A nanobody against the small subunit of Dietzia nitrite reductase

One glutamate stood out on the small subunit of nitrite reductase (NAD(P)H) from Dietzia. It followed three consecutive aspartates, where an acidic loop met a strand beside a mostly nonpolar patch. This site was the target for a nanobody, mutated step by step. Every structure and binding effect described here, however reasonable it looks, was computed and not measured.

Target sequence: MGRRAPRRDRRLPGRRLIPGRGVAALLPDGRQVAVYKIDDDEVRALCNIDPVARAAVMSRGLVGDRAGEPAVISPIGKQAYALADGRGLDDPSHGLSVFPARVAADGTVFVATQPAVRHARVIAA

Starting nanobody, numbered sequentially rather than by an antibody scheme: QVQLQESGGGLVQAGGSLTLSCAVSGLTSRSYYIGWFRQAPGKEREFVAAISLLFGSTYYTDSVKGRFTISRDNAKNTVFLQMNSLKPEDTAVYYCAAGASSSAGRVSNPERYNYWGQGTQVTVSS

The predicted pose of the binder on its target:
Amino acid sequence: MGRRAPRRDRRLPGRRLIPGRGVAALLPDGRQVAVYKIDDDEVRALCNIDPVARAAVMSRGLVGDRAGEPAVISPIGKQAYALADGRGLDDPSHGLSVFPARVAADGTVFVATQPAVRHARVIAA
Amino acid sequence: QVQLQESGGGLVQAGGSLTLSCAVSGLTSRSYYIGWFRQAPGKEREFVAAISLLFGSTYYTDSVKGRFTISRDNAKNTVFLQMNSLKPEDTAVYYCAAGASSSAGRVSNPERYNYWGQGTQVTVSS
């Protein structure tokens, strides 16, 4: 039985990402993240669980803005969350944890396995 | 209306350090990259580093990775380029530039940047 190696990154092929759309990915600890392509060099990775709807749906959310702030909007509850720090723009008591993510020169997307901006974890109902 | 002002250039010996600053004004949103480019005499302008003002993501050309660090001070709308372990080939006029996040192309492409500073001279002596 091999020892579990610490994984620092989850890898995704960048060509599967469409600007303005999310893709769900599973991290080694069982967390789901939604990964959004912003442009050729920028991706955002946030928790896939909408804490208001209590459902793993944020990868199906629409990327847009609220009053000039880039946001993702839940497909179920219509709640908006800031892409920069995950805070709830309609209900500040809720937020989406934000995971460091980057695009390599070859287009590969790396997503950290631990969040850099933490919000309360919510288990999907 | 967007204005960029570089400062911090000068003469430094090889192996030394220098910090460049880019004061940014006139932006109507935070959806911009701020990039540093440099141009040596007789050469084309080349990409050095960039930072997303909105997300904080950083980008570097290979020849400066591990030696240069780009950062920002959100309170002052200032972007910094910390240059360590300077080499004579780093000698150039350094420009900061601003380009919208929605622009097409890589952040390393100078054509995606709409606003440019006047430049600051960095000279690295042997």

The starting design served as the current lead, and the first step introduced F55L and S57K in its CDR2. Phe55 had rested against target Ile38, Glu42, Arg44, Leu83 and Ala84, while Ser57 had hydrogen-bonded to Glu42. Predicted binding was far weaker, and no reliable pose emerged. Leucine may have covered too little of the patch, or lysine may have been too long for serine's place, despite its complementary charge.

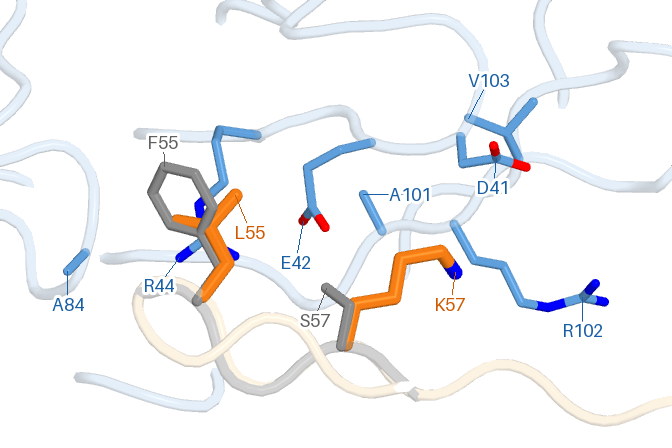
F55L and S57K overlaid on the earlier pose near Glu42 and Arg44, with old side chains gray, new ones orange and target residues blue. In every panel, a dashed line is a polar contact in that particular model; the text counts only contacts that most of the models share.

Next came V107E in CDR3, where valine had touched target Asp41 and hydrogen-bonded to it through the backbone. The mutation was predicted to be strongly deleterious. The complex could not be modelled with confidence, plausibly because the new carboxylate was repelled by the acidic loop.

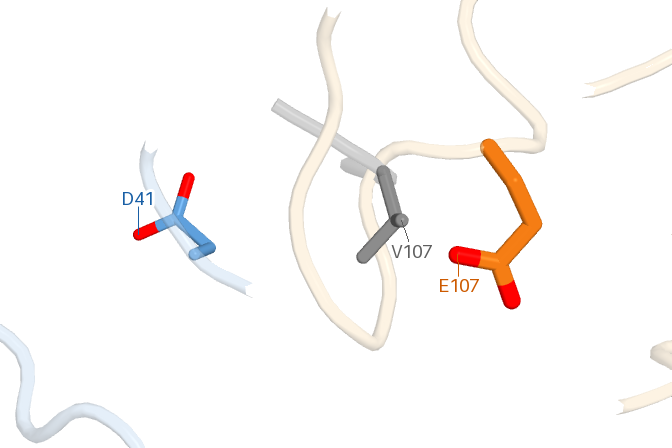
V107E beside target Asp41.

The third step paired L54F in CDR2 with A104P in CDR3. The nanobody's Leu54 had leaned on target Pro70, and its Ala104 had made no consistent contact. The variant came out behind in the prediction, without a dependable pose. The ring might have crowded the site, or proline might have distorted CDR3.

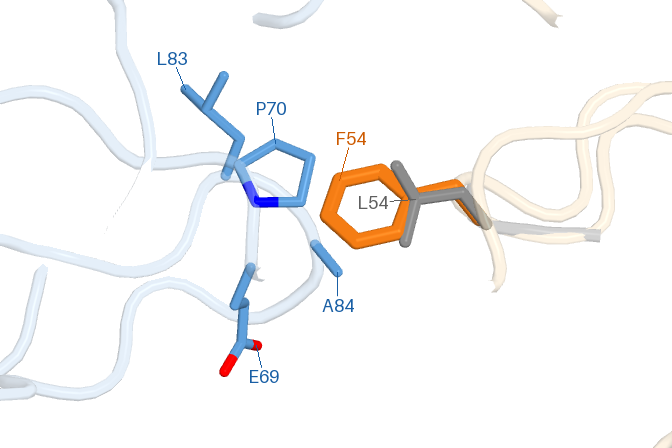
L54F overlaid on the earlier pose near target Glu69, Pro70, Leu83 and Ala84.

The fourth step, L54V, changed only the leucine lying against target Pro70. It was expected to enhance affinity, and this design became the current lead. Valine kept the proline contact, and Arg112 in CDR3 gained a salt bridge to target Asp39. The shorter side chain perhaps let the nanobody settle differently, although the local contacts did not explain the new bridge.

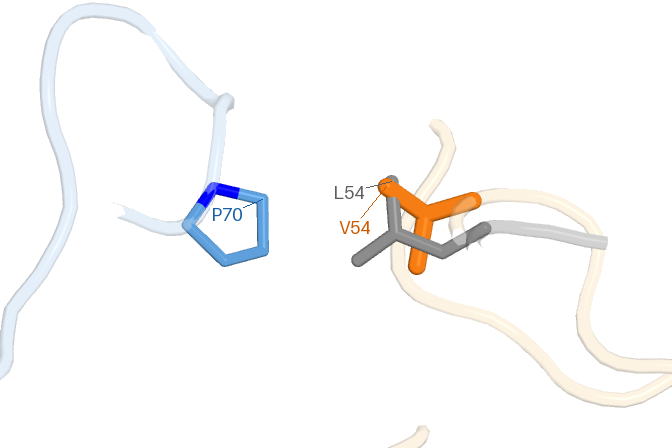
L54V beside target Pro70.

Two CDR1 mutations followed, S31R and Y33W. Ser31 had only grazed target Gly68 and Pro70, whereas Tyr33 had lain against target Asp39 and hydrogen-bonded to it. Predicted binding was much stronger, and both joined Val54 in the current lead.

Arg31 formed a salt bridge with target Asp65 and rested on Pro70. Trp33 kept the hydrogen bond to Asp39 while lying over Asp41 and Glu42. Elsewhere in the nanobody, Ser52 gained a hydrogen bond to target Glu42, Tyr59 traded its bond to Glu42 for one to the backbone of target Val103, and Arg106 bonded to the backbone of target Ala104. Arginine probably supplied reach and positive charge, and tryptophan a broader surface that could still donate a hydrogen bond. Their shares of the gain could not be separated.

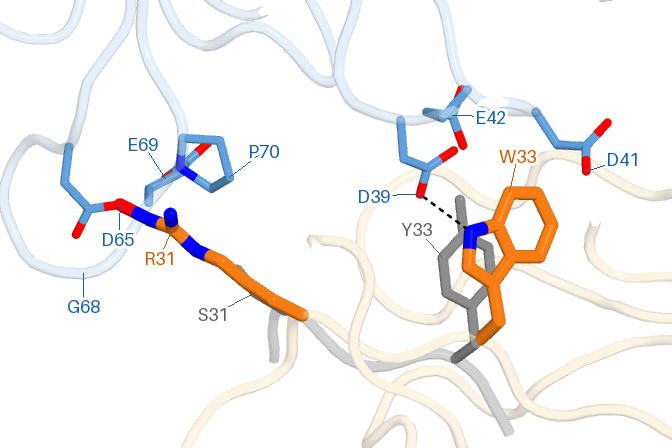
S31R and Y33W with target Asp39, Asp41, Glu42, Asp65 and Pro70.

The sixth step, R31N with W33Y, replaced the arginine paired with target Asp65 and the tryptophan spanning Asp39, Asp41 and Glu42. The pair was expected to reduce affinity and was dropped. Asn31 had no salt bridge and scarcely reached Pro70. Tyr33 hydrogen-bonded to Asp39 and Glu42 but lacked tryptophan's packing, and the changes at nanobody Ser52, Tyr59 and Arg106 were undone. An extra hydrogen bond at position 33 apparently could not repay those losses.

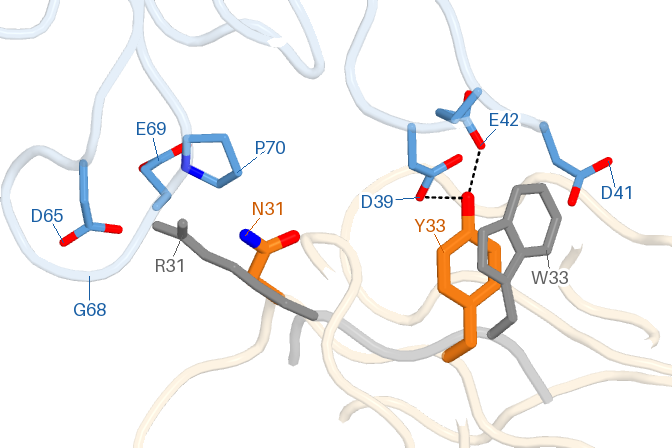
R31N and W33Y with target Asp39, Asp41, Glu42, Asp65 and Pro70.

F55Y and S101H made up the seventh step. Phe55 by then touched target Pro70 as well as its original partners, while Ser101 in CDR3 only brushed target Ile38 and Asp39. The variant came out far behind in the prediction and had no trustworthy pose. Tyrosine's hydroxyl may have been awkward to bury in the patch, but this step alone could not clear the histidine.

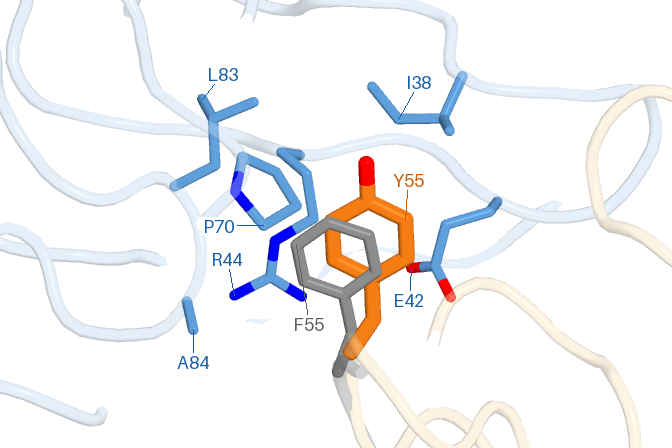
F55Y overlaid on the earlier pose among target Ile38, Glu42, Arg44, Pro70, Leu83 and Ala84.

The eighth step combined F55Y, at that same patch, with G105D in CDR3, where glycine's backbone had hydrogen-bonded to target Asp40. Predicted binding was much weaker than for the current lead, and the placement was uncertain. Besides any cost of the hydroxyl, an aspartate near Asp40 would probably have met repulsion.

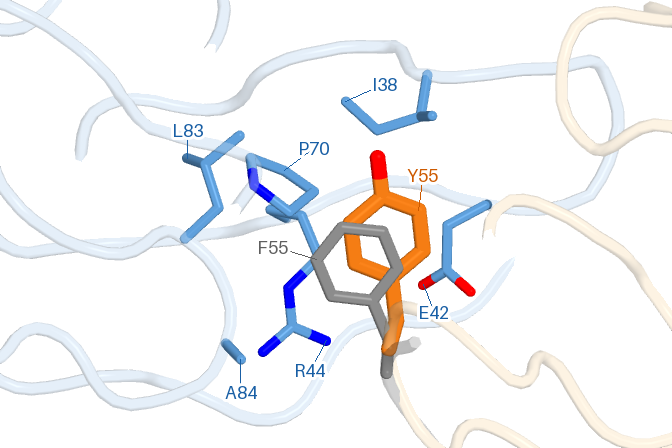
F55Y superimposed on the earlier pose, with target Ile38, Pro70 and Leu83 among its neighbors.

Then R31V and G105L replaced the nanobody's partners for target Asp65 and Asp40, respectively. Together they were predicted to be highly deleterious, leaving no credible complex to inspect. Valine could not form arginine's salt bridge, and leucine may have been too bulky where glycine had approached the acidic loop.

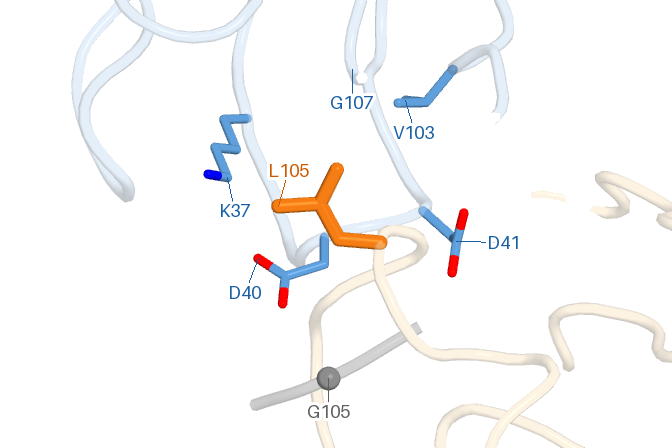
G105L overlaid on the earlier pose near target Lys37, Asp40, Asp41 and Val103.

The tenth step brought W33N and S57N. Trp33 had bonded to target Asp39 and covered Asp41 and Glu42, and Ser57 had bonded to that same glutamate. These mutations were expected to reduce affinity sharply, and no convincing pose was found. Asparagine could donate hydrogen bonds in principle, so lost aromatic surface or altered bonding geometry seemed the likely problem.

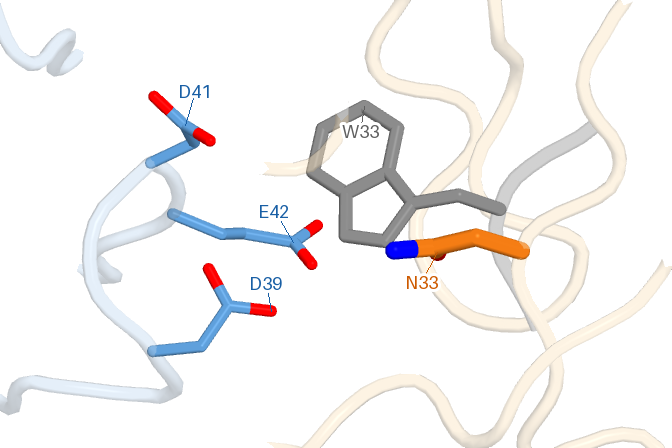
W33N beside target Asp39, Asp41 and Glu42.

In the eleventh step, S57R and G105N changed the serine bonded to target Glu42 and the glycine bonded to target Asp40. The prediction put this variant far behind the current lead, with its position unresolved. Added positive charge was evidently no guarantee on this acidic surface, perhaps because one or both positions lacked room for a larger residue.

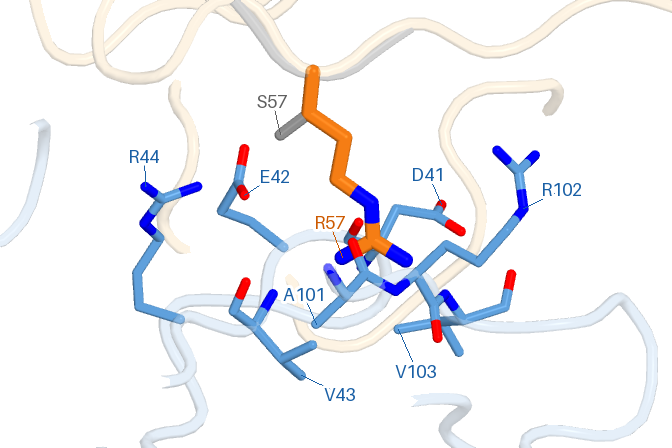
S57R overlaid on the earlier pose near target Asp41, Glu42, Arg44 and Arg102.

S57A and G105E then altered the same partners of target Glu42 and Asp40. Predicted binding was far weaker, and the new contacts could not be established. Alanine lacked the hydroxyl that had bonded to Glu42, and glutamate brought both bulk and negative charge toward Asp40. Either could have accounted for the loss.

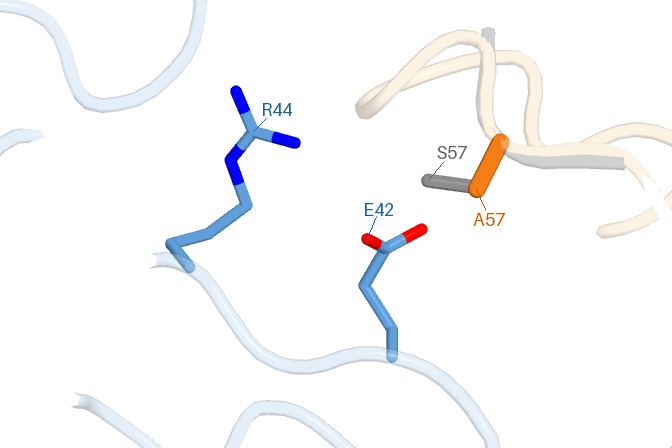
S57A overlaid on the earlier pose beside target Glu42 and Arg44.

The thirteenth step joined V54L to R112E. Val54 had touched target Pro70, and Arg112 had formed a salt bridge with target Asp39. The combination was predicted to be severely deleterious and gave no reliable pose. Since leucine had been compatible with a pose in the starting design, suspicion fell mainly on the charge reversal facing Asp39, though it was not tested alone.

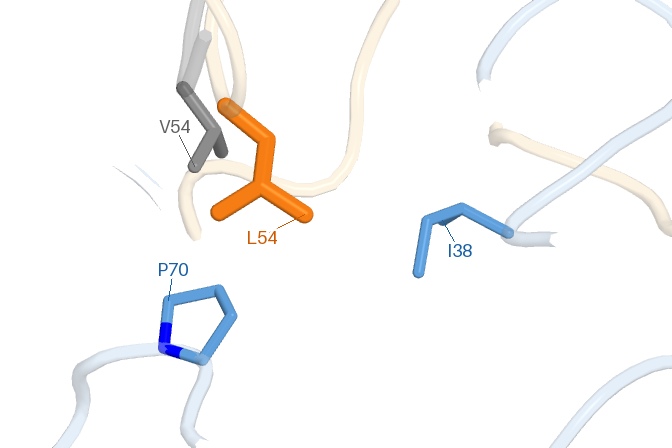
V54L overlaid on the earlier pose near target Ile38 and Pro70.

The next mutations were S101H and A104G, both in CDR3. The nanobody's Ser101 had made glancing contact with target Ile38 and Asp39, as had its Ala104 with target Asp40. This variant came out ahead in the prediction and became the current lead. His101 nestled against Ile38 and Glu42 and hydrogen-bonded to Asp39, while Gly104 still only skimmed Asp40. Nanobody Ser52 lost its bond to Glu42.

Histidine plausibly filled underused space with a ring able to both pack and hydrogen-bond, though glycine's flexibility may also have helped. Its acceptance here pointed to F55Y as the likelier trouble in the seventh step.

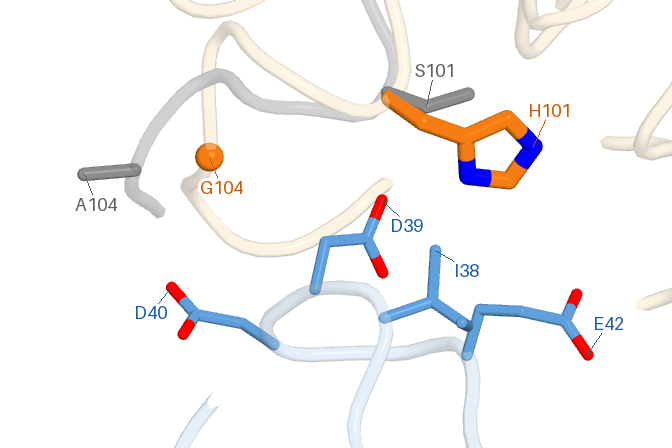
S101H and A104G with target Ile38, Asp39, Asp40 and Glu42.

The fifteenth step applied V54L and F55Y to the CDR2 neighbors that together covered target Pro70 and the patch around Ile38 and Leu83. They were expected to reduce affinity greatly, and the current lead was retained. No secure pose emerged. Both mutations added bulk, which may have overfilled a snug region, and every variant carrying Tyr55 had fared badly, although always with a second mutation.

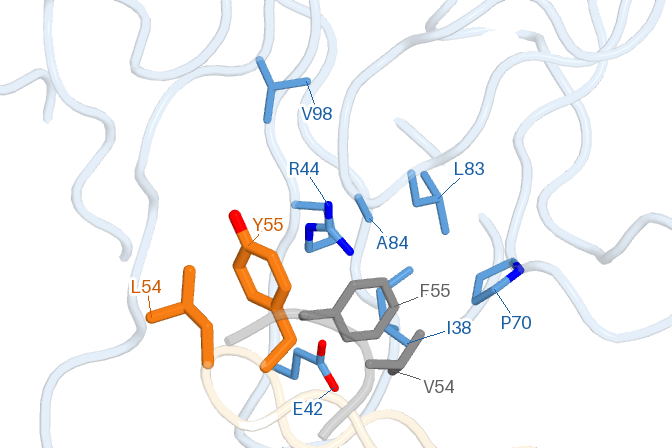
V54L and F55Y overlaid on the earlier pose among target Ile38, Glu42, Arg44, Pro70, Leu83 and Ala84.

The best design overall thus carried S31R, Y33W, L54V, S101H and A104G. It came out far ahead of the starting nanobody in the prediction, with a confidently modelled interface.

Final sequence: QVQLQESGGGLVQAGGSLTLSCAVSGLTSRRYWIGWFRQAPGKEREFVAAISLVFGSTYYTDSVKGRFTISRDNAKNTVFLQMNSLKPEDTAVYYCAAGAHSSGGRVSNPERYNYWGQGTQVTVSS

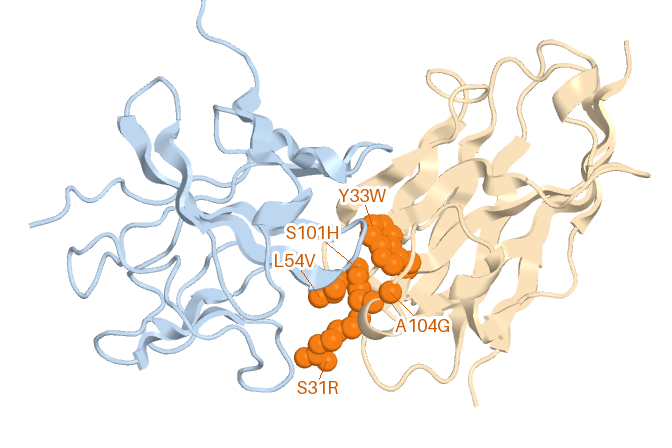
The whole final complex, with the target pale blue, the nanobody pale orange and side chains that differ from the start as orange spheres.

Against this target, the predictions favored a binder that surrounded the acidic stretch from Asp39 to Glu42 with hydrogen-bond donors and well-placed positive charges. On the nanobody, that meant arginines at 31, 106 and 112, paired with target Asp65, Asp41 and Asp39, respectively. It also meant rings that could both pack and hydrogen-bond, at Trp33, Tyr59 and His101, and a small hydroxyl-bearing Ser57 facing target Glu42. The binder's Gly105 and Val107 met the acidic loop through their backbones, while compact Val54 and aromatic Phe55 covered the neighboring patch.

The predictions disfavored acidic residues at binder positions 105, 107 and 112, larger residues at 54, smaller ones at 31 and 33, and every replacement tried for Phe55, Ser57 or Gly105. Most of these cautions rested on paired mutations, so they were less certain for any single position.